Client: The target is a bacterial poly(3-hydroxybutyrate) depolymerase: MMRLLKSLLSIACMFALFSTGNVNAQERKKPLISKTWSRIQKKSYDFKDAGKEMEYCLYVPSKYDQSKKTPLMLALHGLGSNPQQIIRYPGLTELAEEYGYIIAAPMGYNSSGWYGNAPPFLKANPSNLYELSEQDVMNVLGICRKDFNIDADRMYLMGHSMGGGGTLHLGIKYPDLWAGLAPIAPAVFRKPDELEKMKHVPVILVQGEKDNLVPARRVRPWAEKMKELKMTHEYIEVPGGDHINVIDEMPKIFDFLNQHKKSEKK

The starting nanobody is: EVQLVESGGRLVRTGGSLRLSCAASGSISSISLLGWFRQAPGKEREVVALIARDDGNTWHADFVKGRFTISRDNAKNTVYLQMNSLKPEDTAVYYCAALDFARRRSYWGQGTQVTVSS

Predicted complex (target, then binder):
């Protein structure tokens, strides 16, 4: 009786999933195409130390006013990705428009540059790849600060995967630059003890529970260390979240970052 | 849509070598990463090695420690895993995977069984 009932319930569940899927498929046929995407600019600069033109993407809010200090977010893409992809993450340019942020997405030299966060057991090509990748981020930051009236007390760094690791690396290396960090599914190779160097920097850490590329077990020690150090932070572990769908947490990221400015140092 | 087909898994003895292949087809132009994952019985799936599609840079998990090497043949849209110095703990189903950041999708093959006997 019980085994037969479980079998019949399984069949009914599969049939119900088909019916529900049809309704959900109709809703999913209405893609989120943001009007703000028309404002995304493909930019480049002469990266002299690399001997080539280097691309980056830029979003400037329609209400940008050069007489007012404007917040800036740098967006760091993942391994094998690019600036064009990360700047189009859902909610990013819409929230940037709403809150008045300039977004800049550097290339990081190439799709595999790691922003100075050198992974172990990789052979870099060129041999200074990771240095060039970090320089590119800092060059784009410098370009934005020259071209726009950027609020030096509201500069933020967000990154996904390789870029999440880069976000933590640049936070540790330049802790006095950032008003807040948003590492998303960060590829970490370092010890969380290095957070000592940036314990004054607010962090929102986003991770998928079921991430097969960056296991939550590698990220949880970072959240635990932030708690131990009494850092201003939020840790979001998305139930059932994988490496990709965690980027849907963009509204919570902006809610957190908007609450923080660089505090006066003593 | 992306389709991934693994091949080459078989029974080998400890210390042996094996090469796995993964043929990719379909709408592959926007794929960001290709890679190999494995899942032993009763364990979670774990990444073994990754390769960036556009520049060919690679990453290998610490537990392979130079024993495994990911490579590619762009003309055949095929990714390989060369497995040397095999150990019984390498016994698992090996999956090929592709990440498409532009489409916000991940794609997985059916898996190929690797069994390493003493």

Consultant: Every structure and binding outcome here is a computed prediction, not a measurement.

Client: With each chain numbered sequentially, would p.Leu50Phe hurt the binder's grip?

Consultant: Yes, it is predicted to weaken binding. Leu50, in CDR2, only grazes the target's Leu213. An aromatic ring may be too bulky there, but the mutant has no reliable pose to confirm that. The starting design remains the running best.

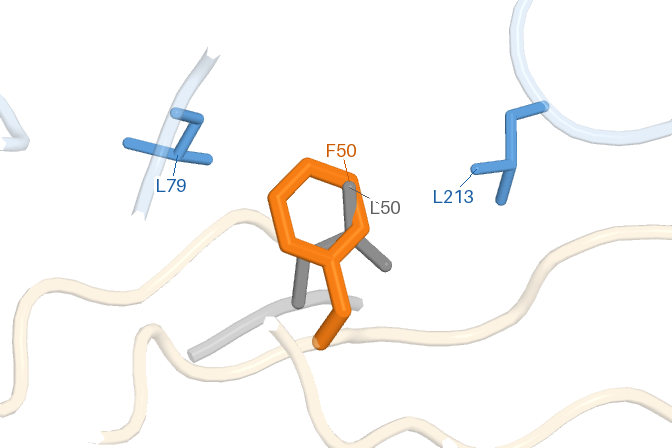
The p.Leu50Phe edit near target Leu79 and Leu213, with the old side chain gray, the new one orange and target residues blue. These views use one predicted model apiece and draw its polar contacts as dashes; the text counts only contacts that most of the models share.

Client: Give a verdict on p.Ser30Asn + p.Leu50Lys + p.Ala52Pro: tighter, looser or the same?

Consultant: Much looser, as modelled. Ser30 in CDR1 has no steady partner, while Ala52 in CDR2 brushes target Gly80, Ser111 and Ser112. The mutant cannot be placed confidently. A charge near target Leu213 or a proline distorting CDR2 could be responsible.

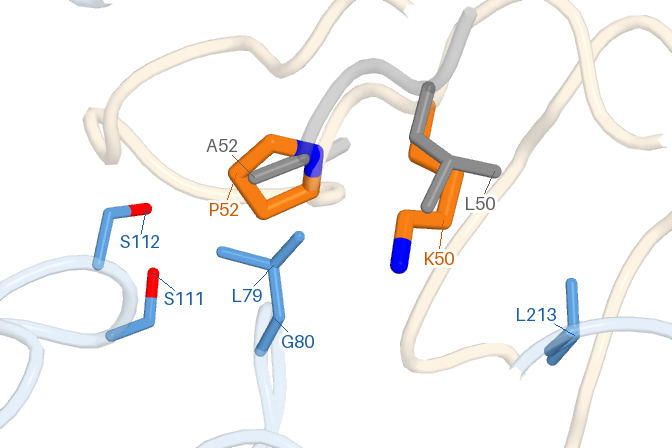
The p.Leu50Lys + p.Ala52Pro edits, with target Leu79, Gly80, Ser111, Ser112 and Leu213.

Client: Is p.Leu99Phe + p.Arg103Ala + p.Arg104Gly, all in CDR3, bad news for binding?

Consultant: Yes, the prediction is bad news. Leu99 rests on target Leu213, and Arg103 makes no lasting contact. Arg104 lies against target Pro90, Ile244 and Ile247 and forms a salt bridge with Asp248. Glycine would give up that side chain's contacts, though the new pose is uncertain and no edit is isolated.

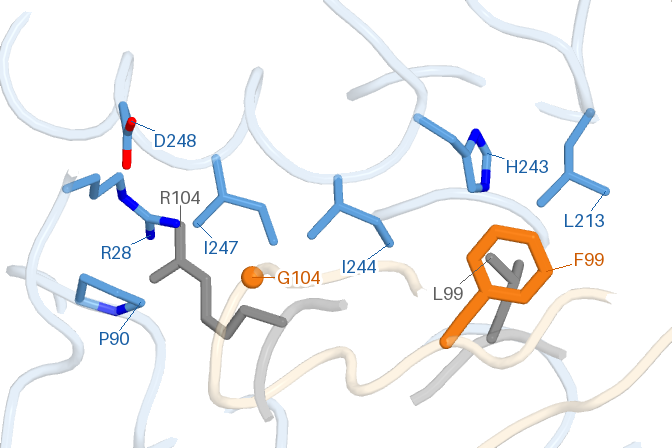
The p.Leu99Phe + p.Arg104Gly edits, with target Pro90, Leu213, Ile244, Ile247 and Asp248.

Client: Choose one label for p.Asp54Ser: beneficial, detrimental or neutral.

Consultant: Beneficial, by prediction. Both side chains at this CDR2 position hydrogen-bond to target Ser111, so the contacts don't explain the gain. Perhaps a small neutral residue sheds its water more easily. This mutant becomes the running best.

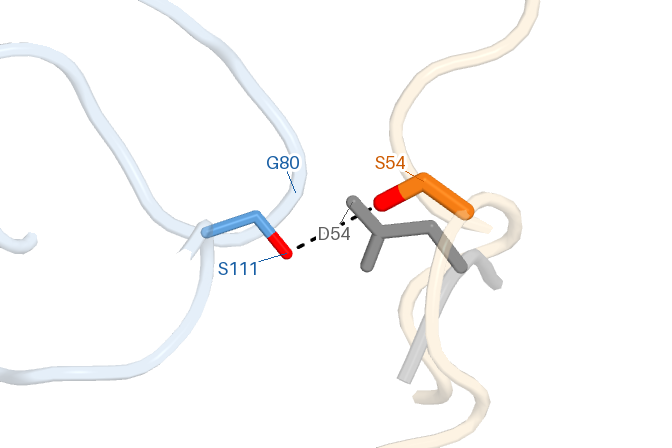
The p.Asp54Ser edit, with target Gly80 and Ser111.

Client: Does p.Ala52Tyr + p.Ala102Leu + p.Arg104Ile reduce the binder's hold?

Consultant: Yes, the computed hold is greatly reduced. Ala102 in CDR3 sits against target Gln85, and Ala52 lies near the target's loops, so enlarging either might cause crowding. Isoleucine also cannot make Arg104's salt bridge. Without a dependable pose, the cause stays open.

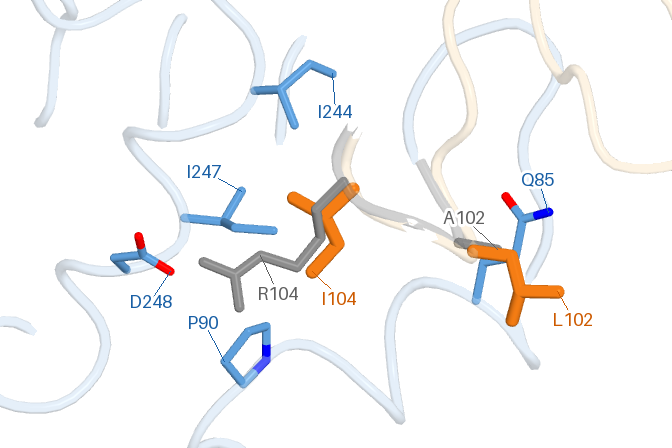
The p.Ala102Leu + p.Arg104Ile edits laid onto the earlier pose, with target Gln85, Pro90, Ile244, Ile247 and Asp248.

Client: How does p.Ser54Tyr stack up against the running best?

Consultant: Behind it in predicted binding. Tyrosine loses the hydrogen bond to target Ser111 and merely skims Gly80. Binder Asp55 also loses its bond to target Ser112, and binder Ala102 its contact with Gln85. The ring seems too large for this polar spot, and Ser54 stays.

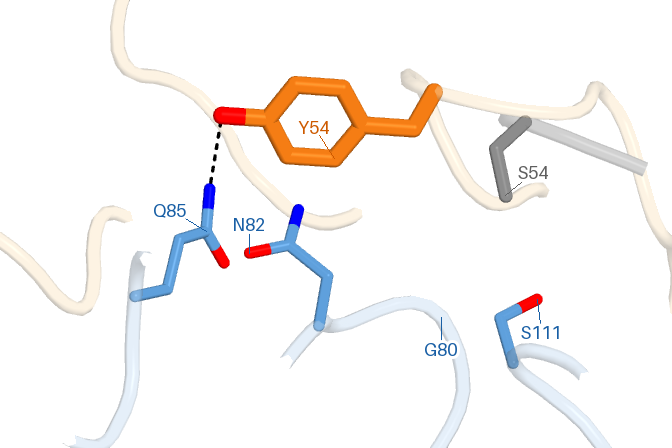
The p.Ser54Tyr edit, with target Gly80, Asn82, Gln85 and Ser111.

Client: Would p.Ser32His + p.Asp55Asn + p.Trp59Tyr hurt the grip?

Consultant: Yes, it is expected to weaken binding sharply. Ser32 in CDR1 touches target Gly80 and hydrogen-bonds to Gln85. In CDR2, Asp55 bonds to target Ser111 and Ser112, while Trp59 just reaches Leu122 and Phe189. No trustworthy pose emerges, but disrupting either set of hydrogen bonds is a plausible cause.

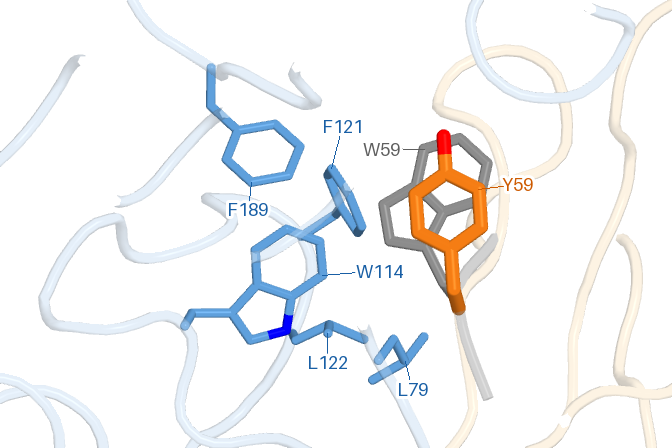
The p.Trp59Tyr edit, with target Leu79, Trp114, Phe121, Leu122 and Phe189.

Client: What is the verdict on p.Asp55Ser: tighter, looser or the same?

Consultant: Far looser in the prediction, with no settled pose. Aspartate's carboxylate can accept hydrogen bonds from both target serines, and a shorter, uncharged serine probably cannot replace it. As a lone edit, this points directly to Asp55's importance.

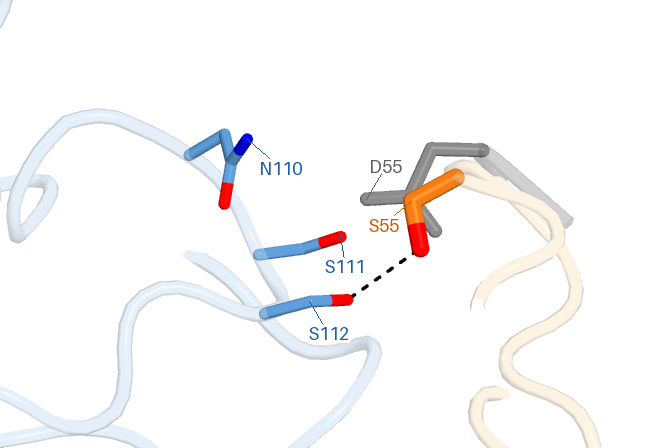
The p.Asp55Ser edit, with target Asn110, Ser111 and Ser112.

Client: Is p.Ser30Leu + p.Ser32His + p.Leu33Ala, all in CDR1, bad news?

Consultant: Yes, very bad news for modelled binding. Ser30 only brushes target Gln85, but Ser32 bonds to it, and Leu33 nestles against target Leu79. Histidine may crowd its site, and alanine would shrink a hydrophobic contact. The mutant's placement is too uncertain to tell.

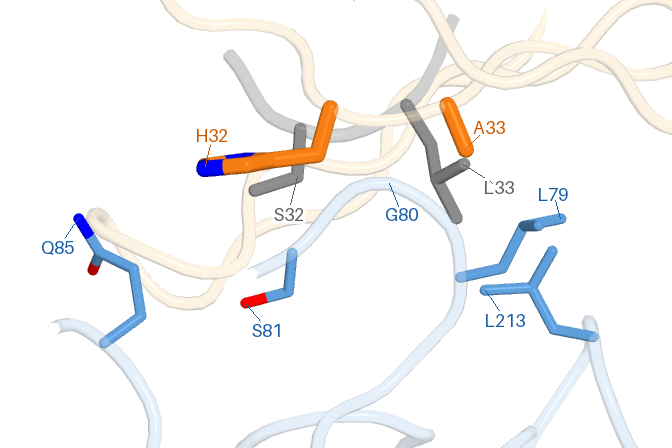
The p.Ser32His + p.Leu33Ala edits, with target Leu79, Gly80, Ser81, Gln85 and Leu213.

Client: Which label fits p.Ser32Asn: beneficial, detrimental or neutral?

Consultant: Beneficial, as computed. Asparagine keeps serine's contacts with target Gly80 and Gln85 and adds a hydrogen bond to the Gly80 backbone. That bond, plausibly allowed by the amide's longer reach, appears to outweigh binder Phe101 losing touch with target His160. Asn32 joins Ser54 in the running best.

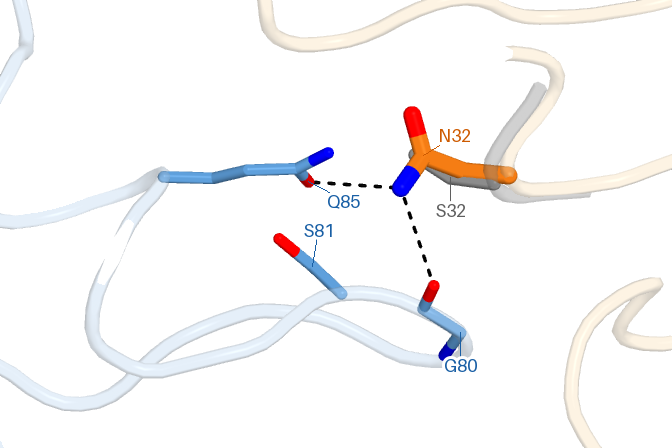
The p.Ser32Asn edit, with target Gly80, Ser81 and Gln85.

Client: Does p.Leu33Gln + p.Leu99Tyr + p.Arg104Asp reduce the hold?

Consultant: Yes, the predicted hold drops steeply. Leu33 meets target Leu79, and Leu99 meets target Leu213 and Ile244, nonpolar surfaces that may disfavor polar replacements. Asp104 could also repel target Asp248, the arginine's partner. These remain guesses, since the mutant finds no convincing pose.

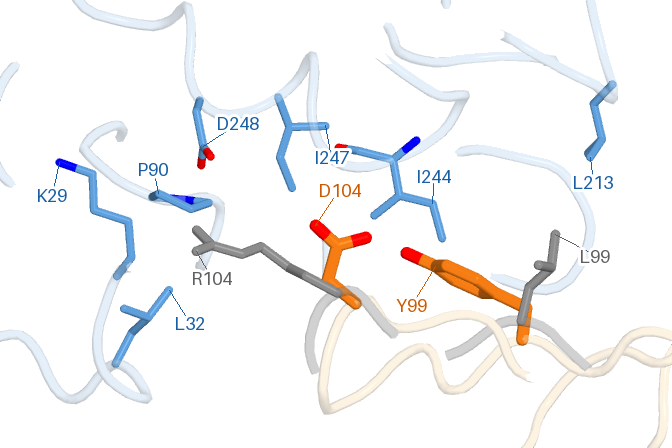
The p.Leu99Tyr + p.Arg104Asp edits laid onto the earlier pose, with target Pro90, Leu213, Ile244, Ile247 and Asp248.

Client: Where does p.Leu33Asp stand against the running best?

Consultant: Far behind in computed binding. Aspartate still lies against target Leu79, but burying a charge on a hydrocarbon side chain is probably costly. The binder's framework Glu44 also loses its salt bridge to target Arg217. New contacts from binder Leu50 and Trp59, to target Leu79 and Trp114 respectively, do not compensate.

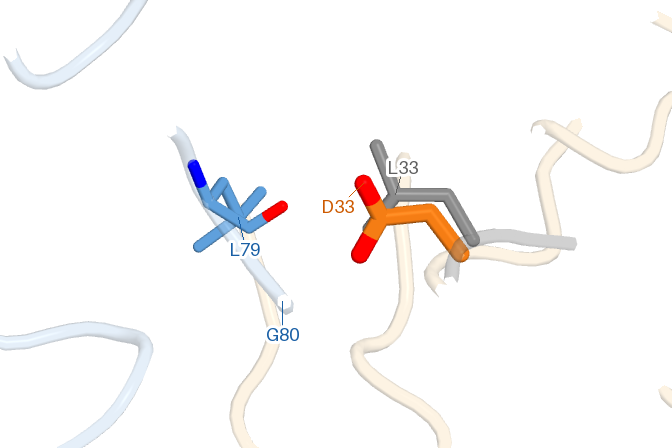
The p.Leu33Asp edit, with target Leu79 and Gly80.

Client: Would p.Ala52Val + p.Leu99Phe + p.Asp100Ser hurt the grip?

Consultant: No, it is predicted to improve it. Where alanine made only glancing contacts, Val52 presses on target Leu79. Phe99 keeps leucine's contacts with target Leu213 and Ile244, and Ser100, like the aspartate, hardly reaches Ile244.

Elsewhere, binder Leu50 settles onto Leu213 and Phe101 regains His160, while binder Asn57 and Arg104 lose contact with Ser112 and Ile244 respectively. Better hydrophobic packing may explain the gain, but no single edit can take the credit. All three carry forward.

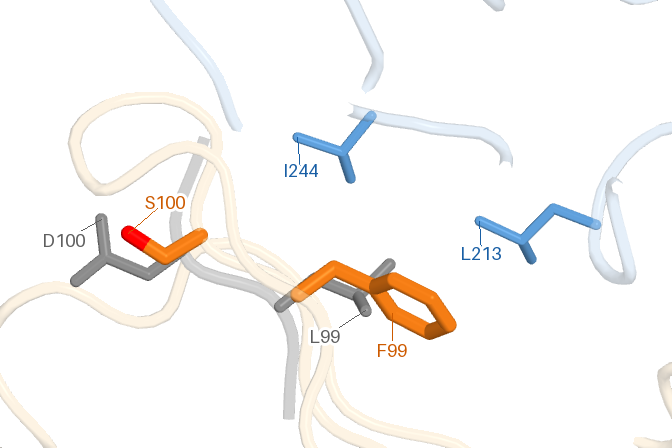
The p.Leu99Phe + p.Asp100Ser edits, with target Leu213 and Ile244.

Client: Give a verdict on p.Ile31Ala + p.Arg53Val + p.Arg104Val: tighter, looser or the same?

Consultant: Tighter, by prediction. Positions 31 in CDR1 and 53 in CDR2 have no steady target contact before or after. Arg104 by now touches target Leu32, Pro90 and Ile247 without its salt bridge, so replacing it may cost little. Val104 covers the nonpolar patch of Pro90, Ile244 and Ile247.

Binder Ser54 recovers a bond to target Ser111 that had lapsed, while Phe99 loses Ile244. The edits' contributions cannot be separated, and all are kept.

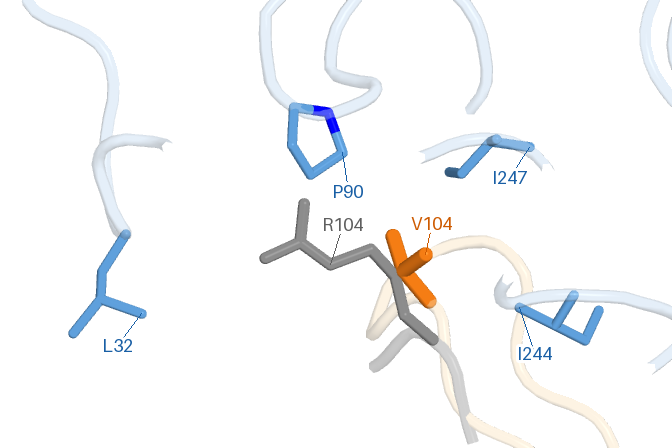
The p.Arg104Val edit, with target Leu32, Pro90, Ile244 and Ile247.

Client: Which design is best overall?

Consultant: That last mutant, which has a confidently modelled interface and far better predicted binding than the start. It carries p.Ile31Ala + p.Ser32Asn + p.Ala52Val + p.Arg53Val + p.Asp54Ser + p.Leu99Phe + p.Asp100Ser + p.Arg104Val.

Its sequence is: EVQLVESGGRLVRTGGSLRLSCAASGSISSANLLGWFRQAPGKEREVVALIVVSDGNTWHADFVKGRFTISRDNAKNTVYLQMNSLKPEDTAVYYCAAFSFARVRSYWGQGTQVTVSS

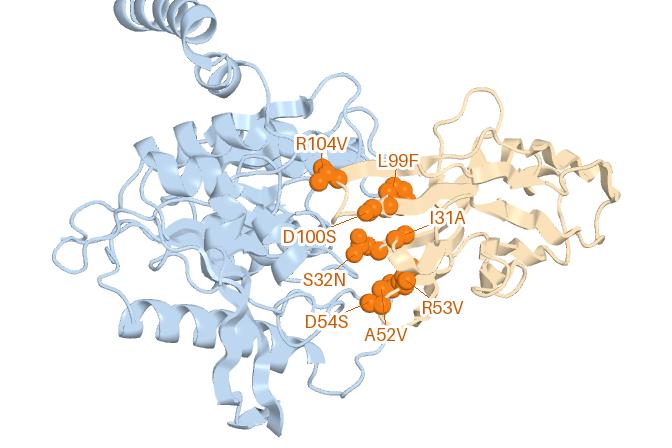
The whole final complex, with the target pale blue, the binder pale orange and side chains that differ from the start as orange spheres.

Client: What does this target want from a binder?

Consultant: The predictions favor hydrophobic side chains on its nonpolar patches: binder Leu33 and Val52 on Leu79, Leu50 and Phe99 on Leu213, and Val104 on Pro90, Ile244 and Ile247. Support for Val52, Phe99 and Val104 comes only from combined edits.

They also favor compact hydrogen-bonding residues: binder Asn32 for Gly80 and Gln85, Ser54 for Ser111, and Asp55 for Ser112. Binder Phe101 fits among target Gly78, Ser81, Tyr89, His160 and Ile244, and framework Phe37, Arg45 and Trp108 meet target Asn212, though no edit tests these four.

In the binder, the predictions argue against a negative charge at 33, serine at 55, and aromatic bulk at 50 or 54. Less certainly, because other edits accompany them, they also disfavor histidine at 32, proline or tyrosine at 52, and glycine or aspartate at 104.